User: The target is a carboxypeptidase regulatory-like domain-containing protein from Planctomycetaceae, possibly just one domain of it.

Target sequence: MFIRKNLVFVLMTLCGLSIGCSQSDTEPAFFADLVIVNGKVTIDGNPVSGATVNFIPADLSQSGGIGTGVTVITGDYDLITPQPGSLESQPKGIVPGSYKVTITKLQMPDGSPVPEGTDDAMAMAMNAREAIPEKYSDPEKTELLVEVDHTSPFVQNFELKRE

Starting minibinder sequence: HRRLLERQERELRELLEALSDEAARRFARDYLERHRAFRREVRAAAGDRGPRRARRRRETIRLFIRNYRAVRRDLRRRLRR

Structure prediction before any mutation:
């Protein structure tokens, strides 16, 4: 009786060791051939500071290729693609492909930035609001579409309009 | 940042279980693997003797957090099919 349960346990342990070998198959893919992407964001001609720029694959079969940047006071941004090794070396750029772009700037009611790391529930409790029109900030409504080719640096400016 | 990243991993696992679209599930699974790898890097850097690079690391973590928010927002909208 106990021998059969112990045999099953030992077999599951051996399967676990085999799964360990398959860990190389589940390791995150490294993105190769990143193209440097930078540009400037303005709204009604004025630089947008502290905005998050996200390049989201138009087709999820491009999986793992979201590029992210934050605009500085001049409105300039550059993209990084987070992947293993990113903590010590920020791999700049994005994989060439088709992207929907969102530009977001979540603000407190007084116009100050939302504290870094605030989750959605906390942001709602603080009455934070999106400062960028939904036609640029909502991934389902964004009108910003970019085809990134192998031109490096790939310069992509965004001249936004409030209405 | 360590507790926020832990919460994000839990959210992503739950989201992966709730998604039905195969392409979205594959995307979420691949992202979860990268997120887990990044968390291991953050843990391994804890107690690092070189504070000169601490600012760059914090900046990278903030970008990763923002990247995840974009992923979550896109994947959550796909649950309403």
């Amino acid at each position: 009786m106990f021998i059969r349960k112990n045999l099953v346990f030992v077999l599951m342990t051996l399967c676990g060791l085999s799964i360990g070998c398959s860990q190389s198959d589940t390791e995150p893919a490294f993105f190769a051939d990143l193209v440097i992407v930078n540009g400037k964001v303005t709204i009604d001609g004025n630089p947008v500071s502290g905005a998050t720029v996200n390049f989201i694959p138009a087709d999820l079969s491009q999986s793992g290729g979201i590029g992210t940047g934050v605009t500085v006071i001049t409105g300039d941004y550059d993209l990084i693609t987070p992947q293993p090794g990113s903590l010590e070396s920020q791999p700049k750029g994005i994989v060439p492909g088709s992207y929907k772009v969102t530009i977001t700037k979540l603000q407190m009611p007084d116009g100050s930035p939302v504290p870094e790391g605030t989750d959605d529930a906390m942001a709602m409790a603080m009455n934070a609001r999106e400062a960028i029109p939904e036609k640029y900030s909502d991934p389902e409504k964004t009108e910003l579409l970019v085809e990134v080719d192998h031109t490096s640096p790939f310069v992509q400016n965004f001249e936004l309009k409030r209405e | 940042h360590r507790r926020l990243l832990e919460r994000q991993e839990r959210e992503l696992r739950e989201l992966l279980e709730a998604l039905s679209d195969e392409a979205a599930r594959r995307f979420a699974r691949d992202y979860l693997e990268r997120h887990r790898a990044f968390r291991r890097e953050v843990r391994a850097a804890a107690g690092d003797r070189g504070p000169r690079r601490a600012r760059r690391r914090r900046e990278t973590i903030r970008l990763f957090i923002r990247n995840y928010r974009a992923v979550r927002r896109d994947l959550r909208r796909r649950l309403r099919r």

Model: Every structure and outcome here is computed, so each verdict reflects a predicted interface and not a laboratory measurement.

User: What do the binder mutations R34->P and D74->S do?

Model: This mutant ranks far worse than the parent sequence. In the parent, R34 on the binder's second helix lies against target F31, Q83 and P84, while D74 on the third helix only grazes target L60 and K100. The mutant has no reliable predicted pose, so its contacts cannot be read. Proline lacks the backbone NH that a helix needs and may distort this one, though D74->S could also contribute.

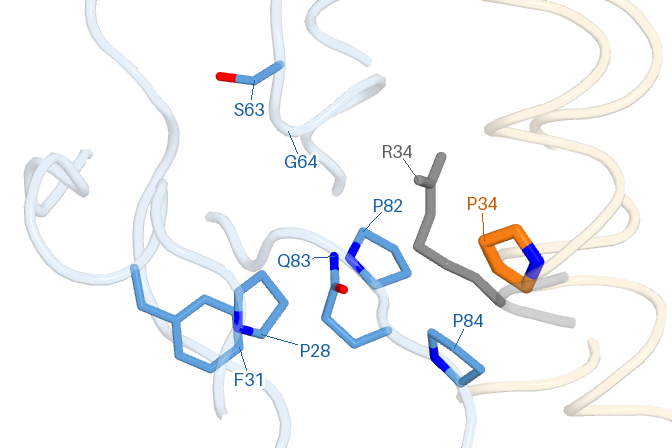
R34->P near target F31, Q83 and P84, with the old side chain gray, the new one orange and target residues blue. Dashes in these pictures mark polar contacts in a single prediction; the discussion ignores those that don't recur across predictions.

User: What about R34->Y, A37->E and D74->Y?

Model: They are predicted to impair binding severely. Binder Y34 keeps target F31 and P84, trades Q83 for I3, and hydrogen bonds to the backbone of P82. Binder E37 still meets target P84, and Y74 rests on target L60. Elsewhere, binder E41 and T60 lose their hydrogen bonds to target G85 and Q90, although T60 gains one to L87. The larger side chains may shift how the binder sits against this target loop.

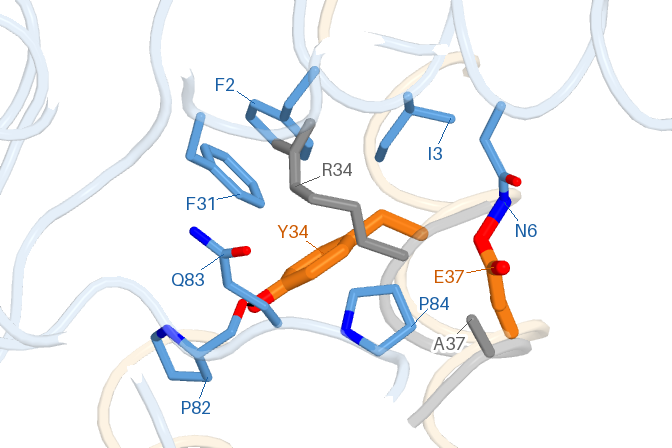
R34->Y and A37->E with target I3, F31, P82, Q83 and P84.

User: How does a mutant with F27->W and R62->E fare?

Model: It ranks worse. On the second helix, tryptophan keeps the phenylalanine's contact with target L60 and also reaches target I66. On the third, E62 puts a negative charge beside target E116, where arginine was complementary. Repulsion is a plausible cost, but the larger ring may share the blame.

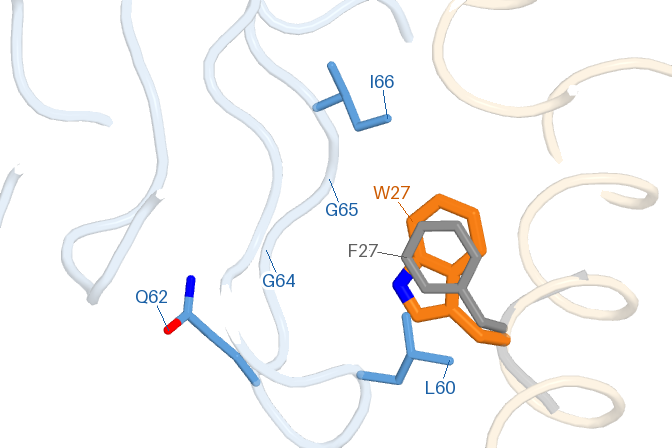
F27->W near target L60 and I66, with the old binder laid onto the new pose.

User: And R7->E with R62->K?

Model: The ranking is essentially unchanged. Binder K62 stays positive and remains against target E116. On the first helix, E7 replaces a salt bridge to target D119 with a like-charge pairing, which suggests that this bridge matters little.

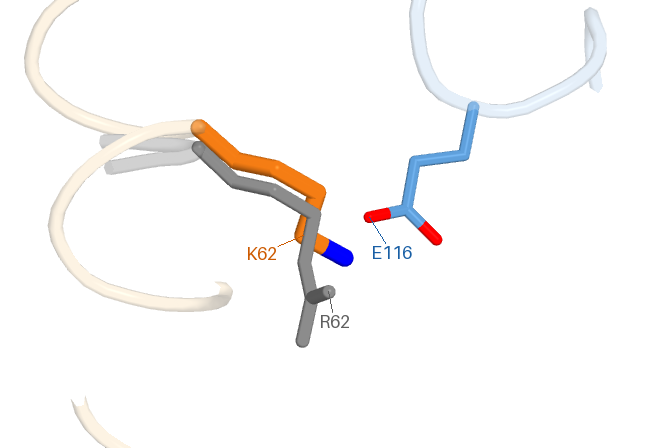
R62->K beside target E116.

User: What happens with T60->D and R77->L?

Model: Predicted binding stays about level. Binder T60 touches target S86 and L87 and hydrogen bonds to Q90, whereas aspartate bonds to the backbone of E88 and still touches Q90. Binder L77 gives up salt bridges to target D138 and E140 but lies against P139 and E140. The new contacts may offset the lost ones.

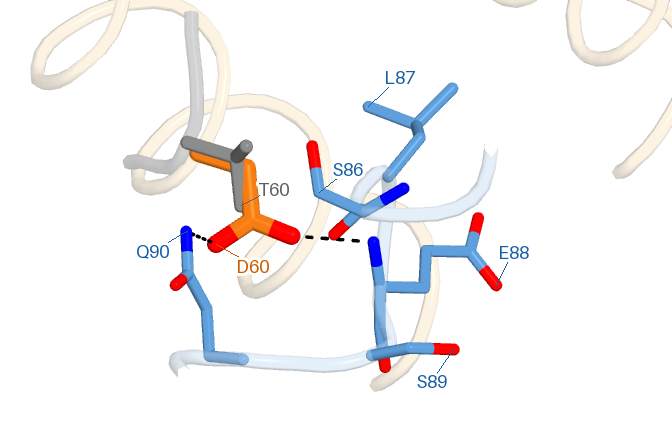
T60->D beside the target loop from S86 to Q90.

User: What is the effect of F27->D and R72->N?

Model: The pair is predicted to impair binding. Binder D27 still touches target L60, but a charged carboxylate is a poor partner for leucine compared with an aromatic ring. Binder N72 loses the salt bridge to target D120 and finds no lasting replacement. Either change could account for the drop.

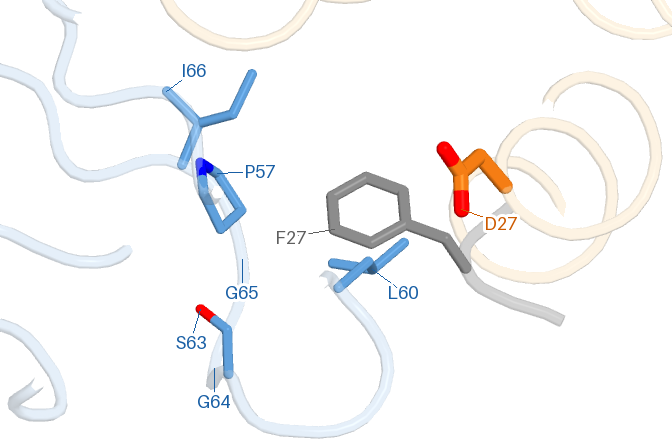
F27->D near target P57, L60 and I66.

User: Suppose the mutations are L4->I, A45->G and N67->M.

Model: That mutant ranks about the same as the parent sequence. Binder I4 keeps the contact with target G117, and G45 loses only a glancing touch on target L87. On the third helix, N67 hydrogen bonds to target T68 and the backbone of I66. Methionine gives up those bonds but still fits against target I66, T68 and P82, so filling this space may compensate.

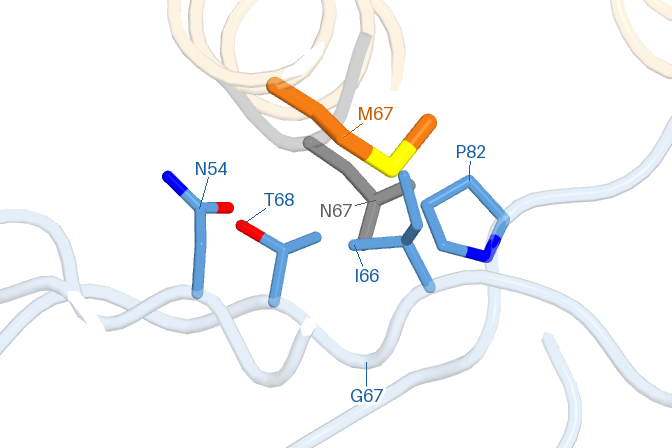
N67->M among target I66, T68 and P82.

User: How about D30->E, F38->L and R57->D?

Model: This combination ranks worse. Binder position 30 has no consistent target contact in either form. The smaller L38 hardly reaches target L87, and binder V42 loses that leucine too. Binder D57 still touches it but cannot form the arginine's salt bridge to target E88. Thinner hydrophobic cover and the charge reversal are both plausible causes.

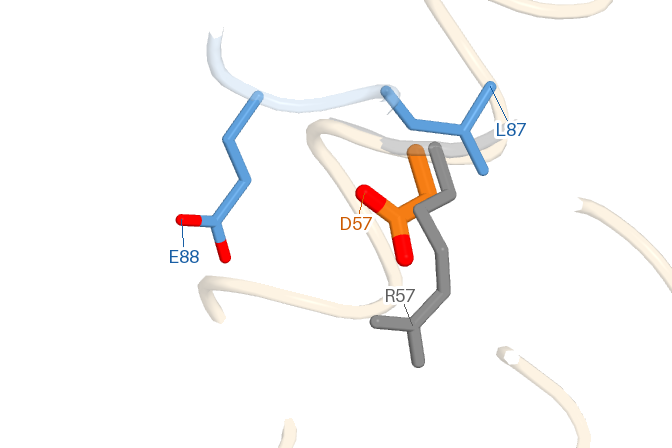
R57->D next to target L87 and E88.

User: What do R34->H and R69->I change?

Model: They make little difference to the ranking. Binder H34 keeps target P84 but loses F31 and Q83. Binder I69 exchanges a hydrogen bond to the backbone of target T118 for contact with G117 and D119, and binder R72 switches its salt bridge from target D120 to D119. Neither original arginine appears indispensable here.

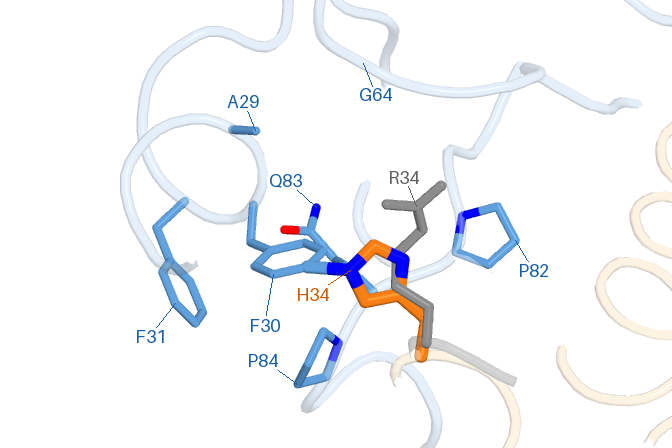
R34->H near target F31, Q83 and P84.

User: What about R57->H, R66->L and R76->E, all on the third helix?

Model: This mutant is predicted to improve binding, and it becomes the parent sequence. Binder H57 stays against target L87 and replaces the salt bridge to E88 with a hydrogen bond and close contact. Binder L66 keeps touching target T52 but gives up the arginine's hydrogen bond to it, the contact with V70 and the salt bridge to E116. Binder E76 makes no lasting contact, where arginine only brushed target D120.

Meanwhile, binder H1 gains a hydrogen bond to target E116 and R7 gains one to the backbone of G117, while R72 loses its bridge to D120. A compact leucine may suit the target's strand surface and let the first helix settle, but no mutation is tested alone.

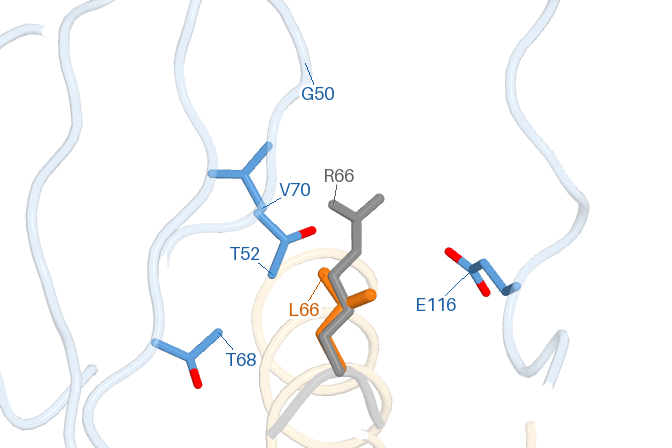
R66->L near target T52, V70 and E116.

User: From that parent sequence, what do L4->F and R62->N do?

Model: The mutant ranks worse. Binder F4 still meets target G117 and N62 still meets target E116, but binder R7 loses its bond to the G117 backbone. The bulkier ring may displace the first helix, or the acidic E116 may prefer a positive neighbor.

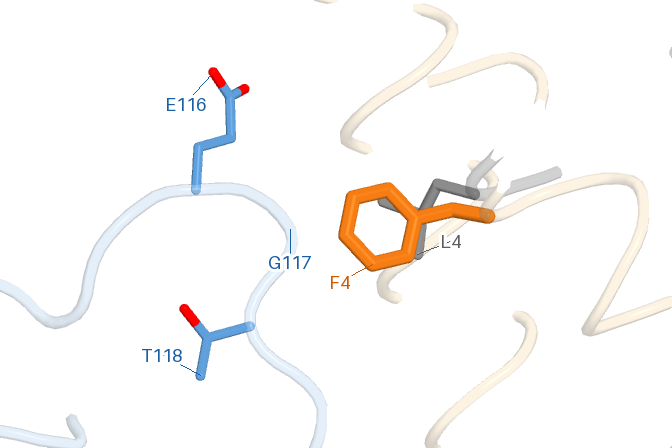
L4->F beside target E116, G117 and T118.

User: And A70->T with R81->K?

Model: Binding is predicted to be impaired. Binder T70 keeps the alanine's contacts with target N54 and I66, adds I56, and hydrogen bonds to N54. However, binder R73 loses target P139, and D74 loses a salt bridge to target K100. At the binder's end, K81 drops a faint contact with target E140. The branched threonine may crowd a tight spot at its neighbors' expense.

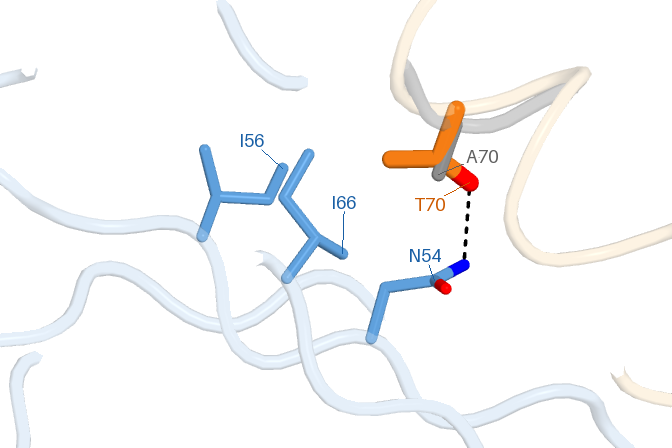
A70->T among target N54, I56 and I66.

User: How do R34->K and H57->K compare with the parent sequence?

Model: Together they rank worse. Binder K34 keeps only target P84, losing F31 and Q83, but histidine did the same without an overall penalty. Binder K57 restores a salt bridge to target E88 in place of the histidine's close fit and hydrogen bond. The first helix also loses its bonds to target E116 and G117. Fit may matter more than charge at position 57, though that is unresolved.

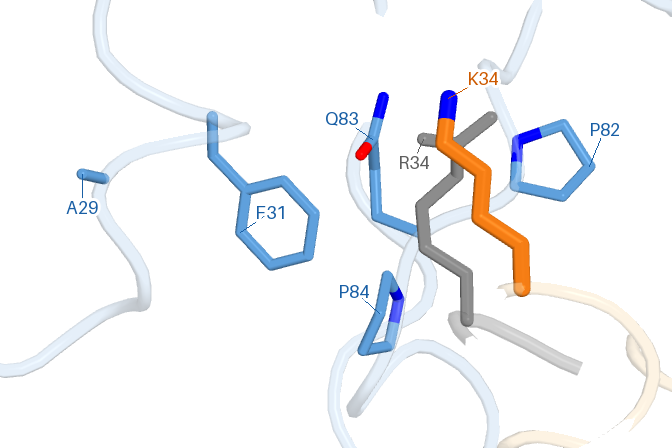
R34->K near target F31, Q83 and P84.

User: What comes of F64->K, N67->Q and R78->D?

Model: The mutant ranks far worse. Binder K64 still touches target P82, but puts a charge where an aromatic ring met the proline. Binder Q67 keeps its bond to the backbone of target I66 yet loses T68 and P82, and D78 loses target L60. Weakening these neighboring contacts together may explain the size of the drop.

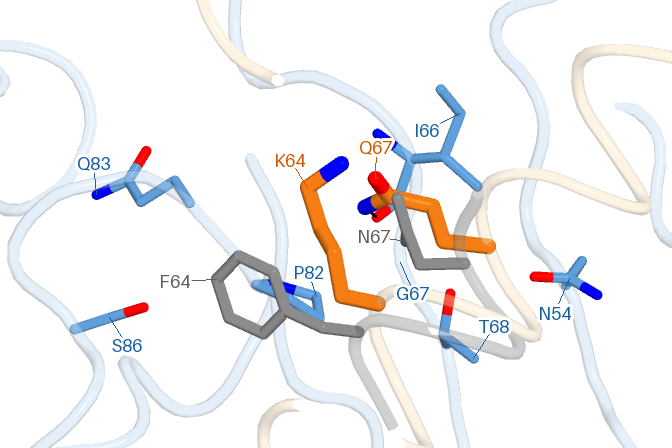
N67->Q and F64->K near target I66, T68 and P82.

User: What about H1->Y and F27->W?

Model: They are predicted to impair binding. Binder Y1 keeps the hydrogen bond to target E116 and adds contact with E116 and G117. Binder W27 holds target L60 and trades G65 for I66. Elsewhere, binder R7 loses its bond to target G117, and D74 its bridge to target K100. Both mutants containing W27 rank worse, hinting that it is too large, although each carries another mutation.

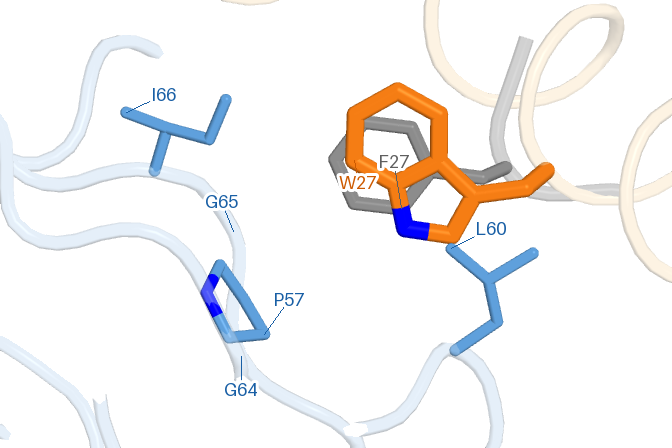
F27->W near target L60, G65 and I66.

User: And F64->M with N67->D?

Model: This pair ranks below the parent sequence. Binder M64 still touches target P82, without a flat ring to stack on it. Binder D67 keeps the hydrogen bond to target T68 but loses the one to the I66 backbone. Since methionine at 67 is tolerated without either bond, the lost ring or the new, partly buried charge seems the likelier cause.

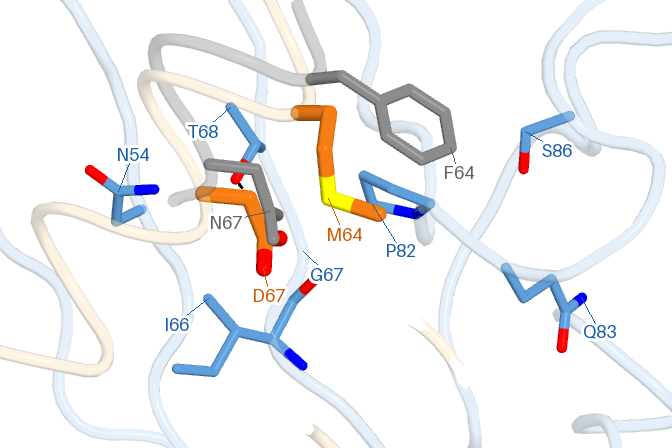
N67->D and F64->M near target I66, T68 and P82.

User: What do T60->S and F64->W do?

Model: This mutant ranks better, so both mutations are kept. Binder S60 gives up the hydrogen bond to target Q90 and instead bonds to the backbone of S86 and L87. Binder W64 extends the aromatic contact from target P82 to Q83. Binder R56 also gains a salt bridge to target E88, while R77 loses one to E140. A smaller hydroxyl side chain and a broader ring, one helical turn apart, may fit this loop more closely, though their contributions cannot be separated.

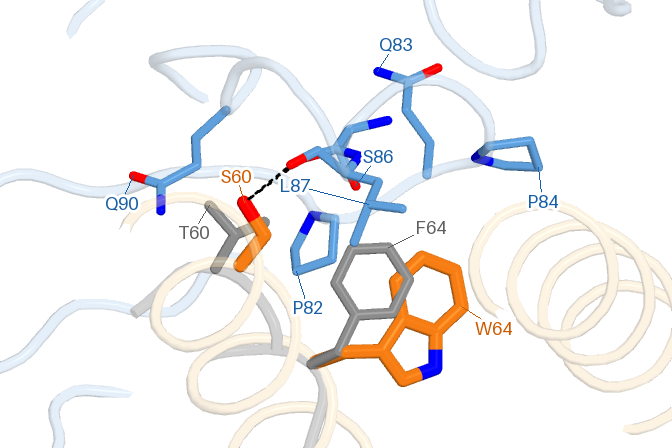
T60->S and F64->W beside target P82, Q83, S86 and L87.

User: Which design is best overall?

Model: That last mutant, which ranks far better than the start and has a confidently predicted interface. It carries R57->H, T60->S, F64->W, R66->L and R76->E.

Final sequence: HRRLLERQERELRELLEALSDEAARRFARDYLERHRAFRREVRAAAGDRGPRRARRHRESIRLWILNYRAVRRDLERRLRR

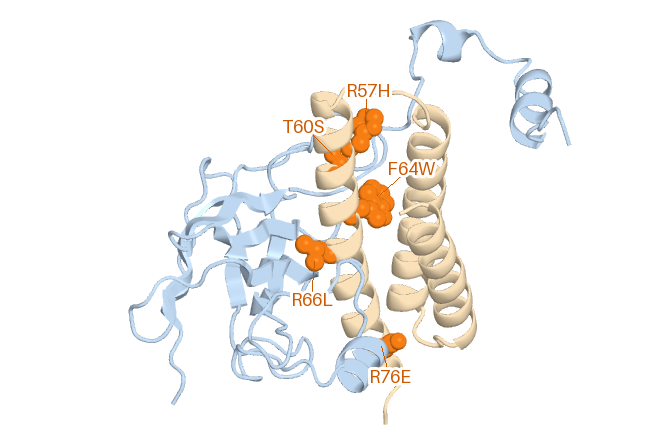
The whole final complex, with the target pale blue, the binder pale orange and side chains that differ from the start as orange spheres.

User: What does this target want from a binder?

Model: The predictions favor a close fit of the second and third helices around the target loop from P82 to E88. That means an aromatic residue at binder 64 against target P82, and hydrophobic F38, V42 and I61 around target L87. Binder E41 and S60 supply hydrogen bonds to the loop's backbone, and H57 meets target E88.

Beside the loop, the predictions favor phenylalanine at binder 27 against target L60, leucine at 66 against target T52, neutral asparagine or methionine at 67, and a small alanine at 70. Arginine or lysine suits binder 62 beside target E116, while the salt bridges from binder 7 and 77 appear replaceable.

They disfavor proline at binder 34, acidic residues at 27, 57, 62 or 67, loss of the ring at 64, and extra bulk at 4, 27 or 70. Replacing binder D74 also calls for caution. Because every mutant combines mutations, these preferences are inferences, and extra contacts at one position often come with losses elsewhere.